Designing a minibinder against a bacterial cysteine hydrolase

The target is a bacterial cysteine hydrolase: MILYMQSNPLSVMKKLLLIIDMQEGFRCAESEAILPNLLKLKKSFKGKIVFSKFVNYENSLFEKQLNWSKFKRIEDQKIFSELHAANNIKLKHNTYTILNKELKEFIRDNKITTVYLCGIYTDVSIIKTAMDLFDNGIETFVIKDACSSLHGKECNNSAMDSIGYILGKKHILLTDDVCS

The starting binder has 76 residues: SGWDLPDDDEAYRYARWLLRGDDDYNEADLQVIFDELRASGSRRALRVFADYAIRFKARGGDLSSEKLAYFLARIR

Folding the sequences together gives this model.
């Protein structure tokens, strides 16, 4: 693992696949639909893989402003059983962005230069995190067919169009573009 | 130079990130993690695991006293 990275100078580019919030409390037809592509990515991605986990807490703005108390219990917070592996790194967050202090430290500590986004929701955490990564000078790709929104297909497609304008259309990929 | 040491211990860095929080591991998960860290050959990574496992058990985590003793014996 380390030796393979050191023996290939052209591999100094450090890539991160960030699989956003694929958690049991978000399980529905829309989130399940991207599982085949996420499994393909998890199996073949050449780089670091991190799962994000949304965790709600007592008296959060989700509770106070949105009247929404889900994700305070472990049953909601668990990563989809199809994607679970004990040895996968999982980083918690409690807002819309995934790019919090913990992920920033991970990126710096592991010398990550390029981040690939997938998971849910395209129109919430994915677009917010794409902007935050861009603002922090990190090359960012979004894997279109591995992103979904529980708000439906129209919201997902509109958000993906916006992401394309924000990042540039060359930074919107398909699973097969990454898995080659 | 002063650049020749600890930065190269990828298994240690990996262990620090993997075992950072209050994850919902069960005993089988901890066995998988232990086996991978032991296979890496990194004593520092195994120290991270030992410290985590002790705290995990103390907080009522899903880990038997027998399994904790098994882990600690093999980390010496």
């Amino acid at each position: 693992m380390i030796l393979y990275m050191q023996s290939n100078p052209l591999s100094v580019m450090k890539k991160l696949l960030l699989i956003i919030d694929m958690q049991e409390g978000f399980r529905c037809a829309e989130s399940e639909a991207i599982l085949p592509n996420l499994l393909k990515l998890k199996k073949s991605f050449k780089g670091k893989i991190v799962f994000s986990k949304f965790v709600n807490y007592e008296n959060s703005l989700f509770e106070k402003q949105l009247n929404w108390s889900k994700f305070k219990r472990i049953e909601d917070q668990k990563i989809f059983s199809e994607l679970h592996a004990a040895n996968n790194i999982k980083l918690k967050h409690n807002t819309y962005t995934i790019l919090n202090k913990e992920l920033k430290e991970f990126i710096r500590d592991n010398k990550i230069t390029t981040v690939y986004l997938c998971g849910i929701y395209t129109d919430v955490s994915i677009i917010k995190t794409a902007m935050d990564l861009f603002d922090n000078g990190i090359e960012t790709f979004v894997i279109k067919d591995a992103c979904s929104s529980l708000h439906g297909k129209e919201c997902n497609n509109s958000a993906m169009d916006s992401i394309g304008y924000i990042l540039g259309k060359k930074h919107i990929l398909l699973t097969d573009d990454v898995c080659s | 130079s002063g650049w020749d040491l600890p930065d190269d211990d990828e298994a240690y860095r990996y262990a620090r990130w993997l075992l950072r929080g209050d994850d919902d591991y069960n005993e089988a998960d901890l066995q998988v993690i232990f086996d991978e860290l032991r296979a890496s050959g990194s004593r520092r990574a195994l120290r991270v695991f030992a410290d985590y496992a002790i705290r995990f058990k103390a907080r009522g985590g899903d880990l038997s006293s027998e399994k904790l003793a098994y882990f600690l014996a093999r980390i010496r």

The site spans a target loop (His84 to Ile89), nearby strand residues (Lys48, Lys53, Leu91) and a helix bearing Glu102, Glu105, Phe106 and Asp109. The binder's first helix lays Tyr14, Trp17 and Leu18 around target Ile89, while its second helix meets target His84, Ala86 and Asn87. All structures and binding effects here are computed, and however plausible, none has been measured.

Variant 1. Changing binder aspartate 9 to serine and glutamate 36 to valine brings a large predicted loss. Asp9 has no stable partner, whereas Glu36 hydrogen-bonds to target Asn87, which a valine side chain cannot do. That may matter, but the variant cannot be placed reliably on the target, and neither substitution is tested alone.

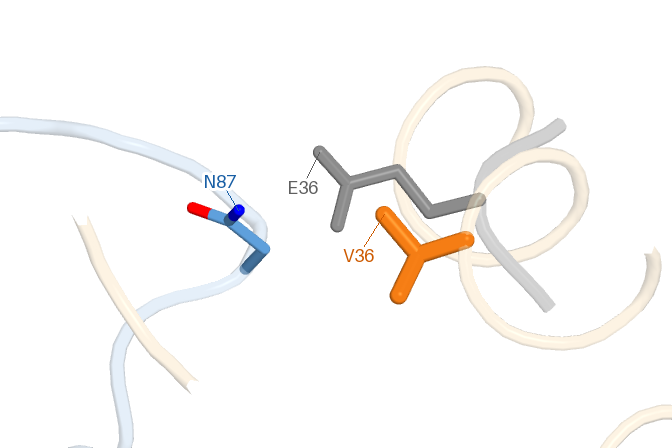
Binder glutamate 36 to valine beside target Asn87, with the old side chain gray, the new one orange and target residues blue. These views use one predicted model apiece and draw its polar contacts as dashes; some don't hold up in repeat predictions, and the text doesn't count them.

Variant 2. Arginine 13 to lysine with aspartate 24 to serine leaves predicted affinity about level. Arg13 rests against target Asp109, and Lys13 hydrogen-bonds to that residue's backbone. Ser24 trades a loop salt bridge with target Lys53 for a hydrogen bond and contact with target Ile74. The starting design stays.

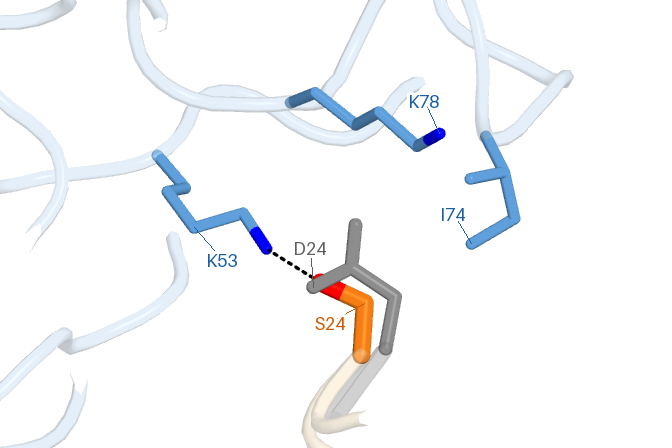
Aspartate 24 to serine, with target Lys53, Ile74 and Lys78.

Variant 3. Arginine 13 to lysine alone is predicted to be helpful and gives the best design so far. Here the first-helix lysine only grazes target Asp109 and Asn110, so contacts do not explain the gain. The comparison suggests that Ser24 offset this benefit in variant 2.

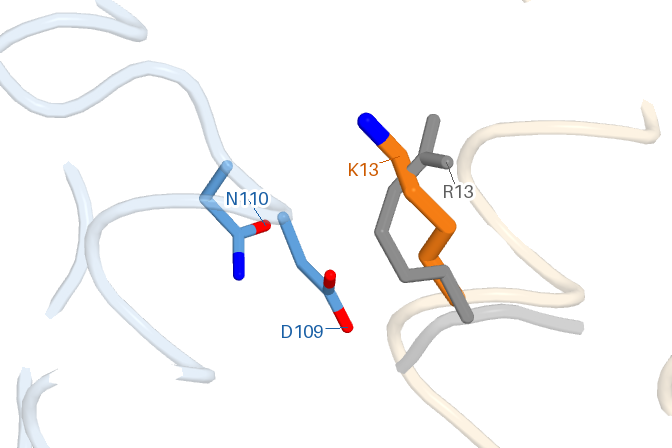
Arginine 13 to lysine, with target Asp109 and Asn110.

Variant 4. On changing arginine 16 to proline, predicted affinity falls sharply. Arg16 forms a salt bridge with target Asp109, and the variant has no dependable bound arrangement. Proline removes the charge and, lacking a backbone amide hydrogen, probably disturbs the first helix right beside Trp17.

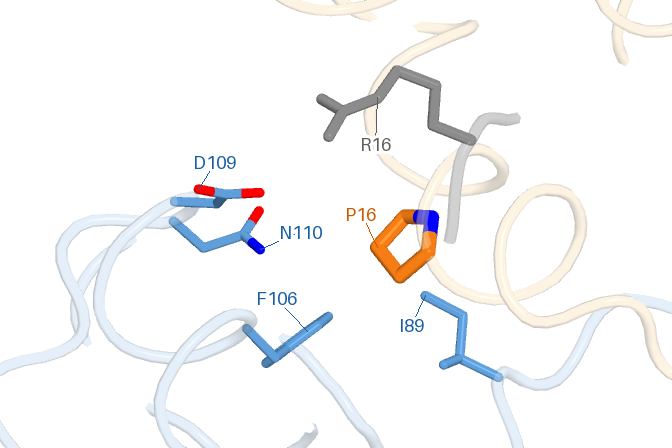
Arginine 16 to proline, overlaid on the earlier pose, with target Ile89, Phe106, Asp109 and Asn110.

Variant 5. Tyrosine 14 to lysine with arginine 20 to glutamine is computed to be unfavorable. Tyr14 lies against target Ile89 and hydrogen-bonds to the Asn87 backbone, while lysine hardly reaches either. Neutral Gln20 gives up salt bridges to target Glu102 and Glu105 and merely brushes Leu91. Either the lost packing or the lost charge pairing could be responsible.

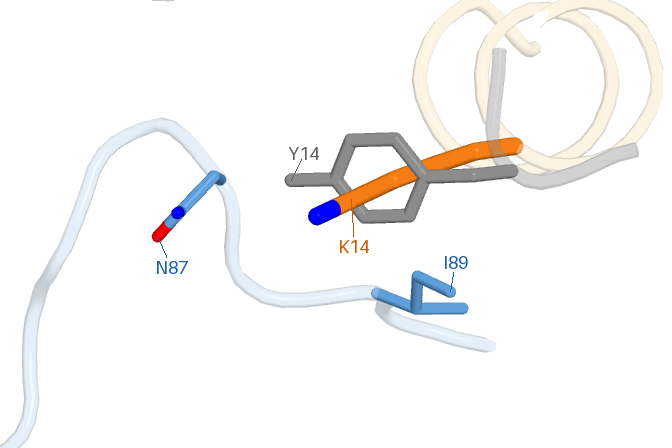
Tyrosine 14 to lysine, with target Asn87 and Ile89.

Variant 6. Serine 1 to glutamine with isoleucine 33 to threonine is predicted to be harmless, but is not kept. Position 1 makes no lasting contact either way. In the second helix, the smaller threonine nearly loses touch with target Ala86, suggesting some tolerance for looser packing there.

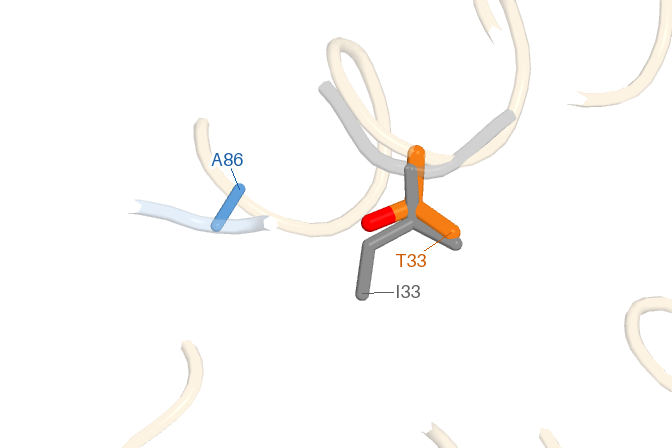
Isoleucine 33 to threonine, with target Ala86.

Variant 7. Aspartate 23 to tyrosine with glutamate 36 to lysine is predicted to be very harmful. Beforehand, Asp23 skims target Lys90 and Glu36 bonds to target Asn87; afterward, no trustworthy placement emerges. Removing acids near a lysine-rich surface may be costly. Both variants replacing Glu36 fare badly, though each carries another substitution.

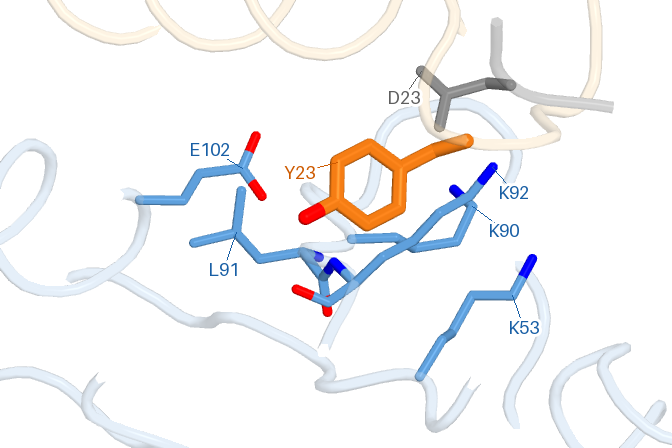
Aspartate 23 to tyrosine, overlaid on the earlier pose, with target Lys53, Lys90, Leu91, Lys92 and Glu102.

Variant 8. Lysine 13 to leucine makes little difference to predicted affinity, so lysine stays. Leucine sits more closely against target Asp109 and Asn110, but the binder shifts, losing salt bridges to target Glu105 and Lys53 and bringing its own Asp22 near the like-charged target Glu102. Better packing and poorer charge pairing may cancel.

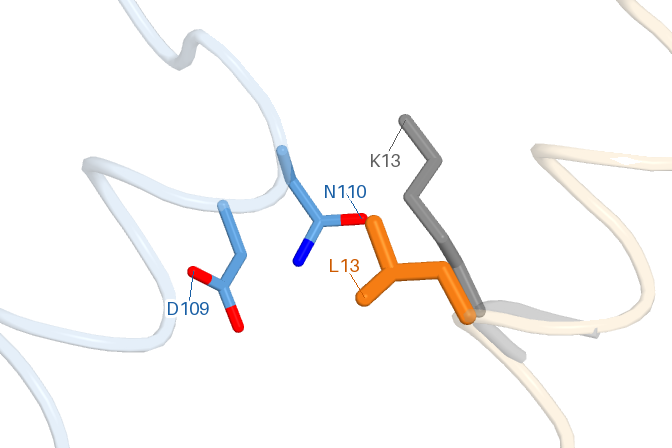
Lysine 13 to leucine, with target Asp109 and Asn110.

Variant 9. With glycine 21 to leucine and tyrosine 52 to phenylalanine, predicted affinity rises, and both are carried forward. Where the loop glycine offered no side chain, leucine leans on target Lys90 and Lys92, whose long carbon stems can accept nonpolar partners. Binder Trp3 also settles against target Lys48, Ile89 and Phe106, although some contacts with Asn87 and Asn88 go. Position 52, in the third helix, stays off the interface, making Leu21 the likelier but unproven contributor.

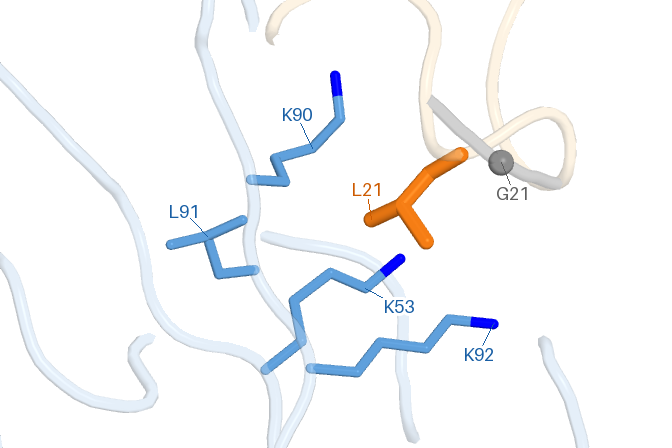
Glycine 21 to leucine, with the old binder overlaid on the new pose, beside target Lys53, Lys90, Leu91 and Lys92.

Variant 10. Leucine 18 to methionine with leucine 21 to phenylalanine gives a predicted loss. Met18 still meets target Asn87 but no longer Ile89, and the bulkier Phe21 exchanges target Lys90 for Leu91 and Glu102 while keeping Lys92. Binder Trp3 loses its packing. The pair of leucines seems to fit better, though their effects cannot be separated.

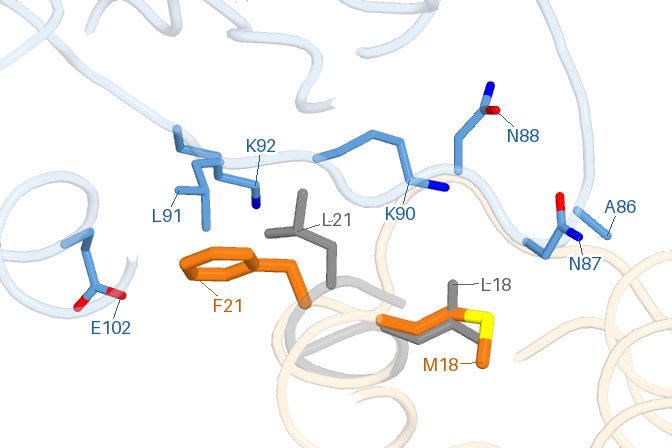
Leucine 18 to methionine and leucine 21 to phenylalanine, with target residues including Asn87, Lys90, Leu91, Lys92 and Glu102.

Variant 11. Tryptophan 17 to glutamate is computed to be strongly unfavorable. The broad indole ring covers target Ile89, Leu91, Glu105 and Phe106 and hydrogen-bonds to Asp109. Glutamate retains only Phe106 and adds a bond to target Asn110, while the binder shifts and its Trp3 disengages. A small acid appears poorly suited to this hydrophobic patch with its acidic rim.

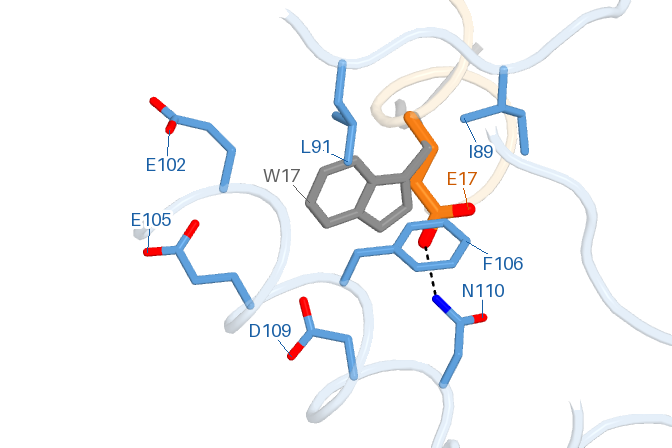
Tryptophan 17 to glutamate, with target residues including Ile89, Leu91, Glu105, Phe106 and Asn110.

Variant 12. Predicted affinity falls with tyrosine 25 to lysine and aspartate 29 to glutamine. Gln29 preserves the contacts with target His84 and Ala86. Lys25, however, loses tyrosine's hydrogen bond to target Lys90, and binder Asp24 loses its salt bridge to target Lys53. Added positive charge near these lysines is a plausible cause.

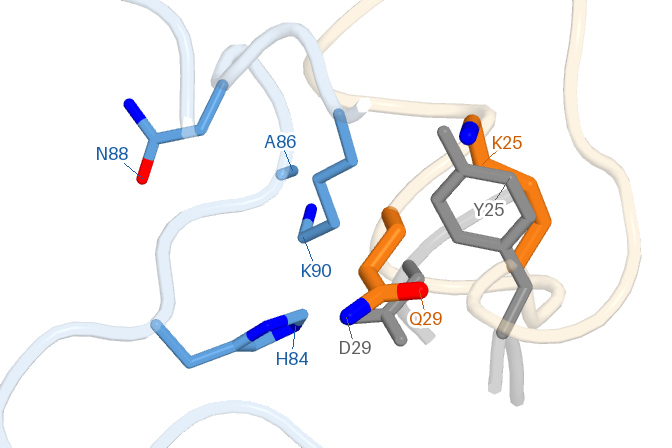
Tyrosine 25 to lysine and aspartate 29 to glutamine, with target His84, Ala86, Asn88 and Lys90.

Variant 13. Glycine 2 to isoleucine with leucine 18 to arginine produces a large predicted loss. Ile2 loses glycine's faint contact with target Gly47 and Lys48. Arg18 leaves target Ile89 and hydrogen-bonds to the Ala86 backbone, and binder Trp3 again comes away. The new polar bond probably cannot repay the lost hydrophobic cover.

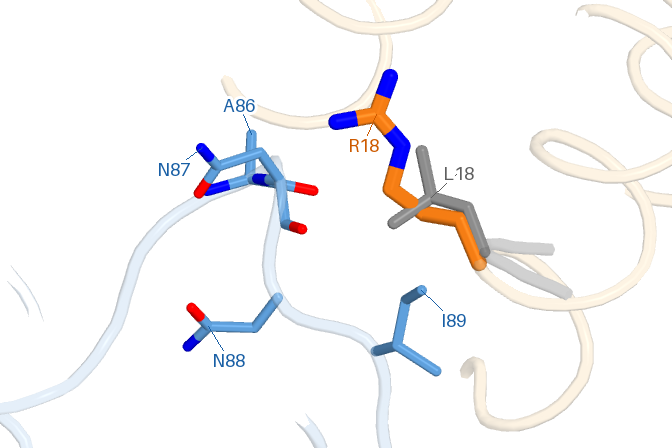
Leucine 18 to arginine, with target Ala86, Asn87, Asn88 and Ile89.

Variant 14. Tyrosine 14 to isoleucine is predicted to be harmful. The new side chain meets target Leu3 instead of Ile89, the binder moves, and its Trp3 contacts disappear. Hydrophobicity alone seems insufficient: together with variant 5, this suggests that the flat aromatic ring suits the position.

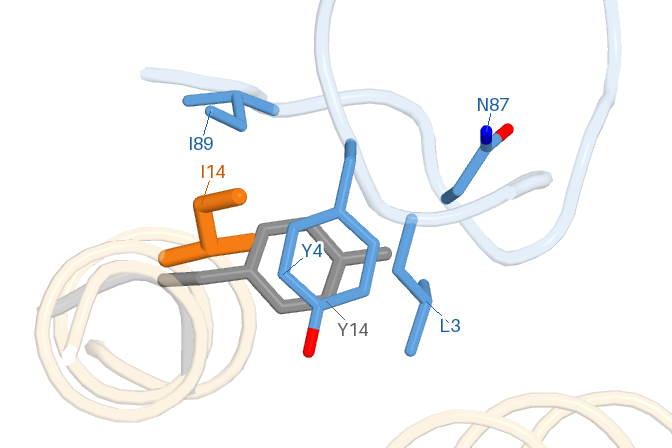
Tyrosine 14 to isoleucine, with target Leu3, Tyr4, Asn87 and Ile89.

Variant 15. Proline 6 to serine with phenylalanine 71 to tryptophan yields a predicted gain, and both are kept. Neither the loop position 6 nor the fourth-helix position 71 holds a target contact, before or after. Elsewhere, the backbone of binder Gly2 gains a hydrogen bond to target Lys48, and binder Trp3 reaches target Asn110. The effect may be indirect, through a better-seated N-terminal loop.

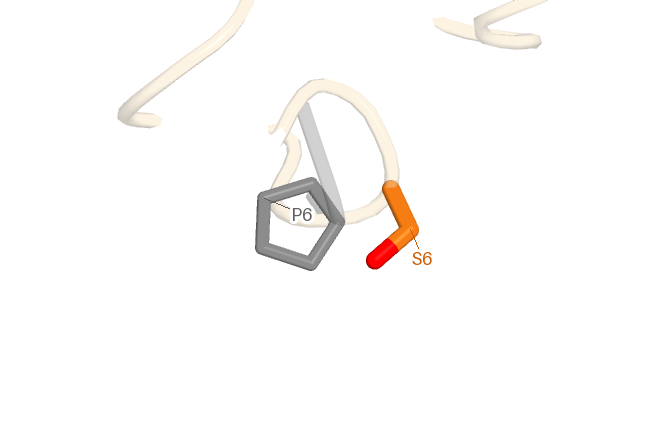
Proline 6 to serine, with no target residue near enough to draw.

Variant 16. Lysine 13 to proline with tyrosine 25 to glutamate is computed to be roughly neutral and is not adopted. Pro13 drops a hydrogen bond to the backbone of target Asp109, while Glu25 replaces a hydrogen bond to target Lys90 with a salt bridge. Binder Arg20 and Asp23 lose salt bridges to target Glu105 and Lys53, respectively, so gains and losses may balance.

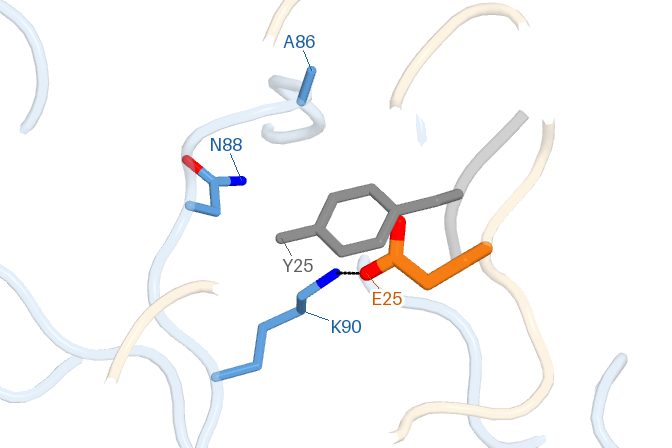
Tyrosine 25 to glutamate, with target Ala86, Asn88 and Lys90.

The best design overall is variant 15, with predicted affinity far above that of the start. It combines proline 6 to serine, arginine 13 to lysine, glycine 21 to leucine, tyrosine 52 to phenylalanine and phenylalanine 71 to tryptophan.

Its sequence is: SGWDLSDDDEAYKYARWLLRLDDDYNEADLQVIFDELRASGSRRALRVFADFAIRFKARGGDLSSEKLAYWLARIR

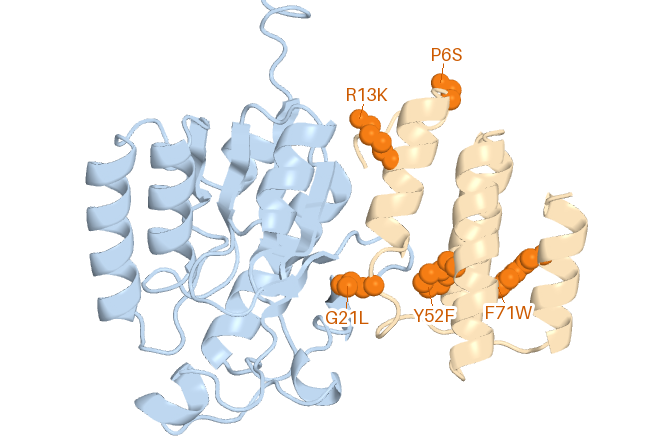
The final complex, with the target pale blue, the binder pale orange and side chains that differ from the start as orange spheres.

The predictions favor a binder that covers target Ile89, Leu91 and Phe106 with well-fitted hydrophobic side chains: tryptophan at 17, tyrosine at 14 and leucine at 18. Binder Trp3 joins this cluster, and its disengagement accompanies several predicted losses. Leucine at 21 appears to suit target Lys90 and Lys92, although it, like Phe52, Ser6 and Trp71, arrives only as part of a pair.

Around that core, the favored design matches charges, with binder Glu10 facing target Lys48, Arg20 facing target Glu102 and Glu105, and Asp23 facing target Lys53 and Lys92. Binder Tyr25 and Asp29 hydrogen-bond to target Lys90 and His84, and the second helix rests on target Ala86. Binder position 13 is fairly permissive, with lysine preferred to arginine and leucine about equal to lysine.

The predictions argue against glutamate at binder position 17, proline at 16 and isoleucine at 14. On the weaker evidence of paired substitutions, they also discourage positive charge at 14, 18 or 25, and replacing Glu36.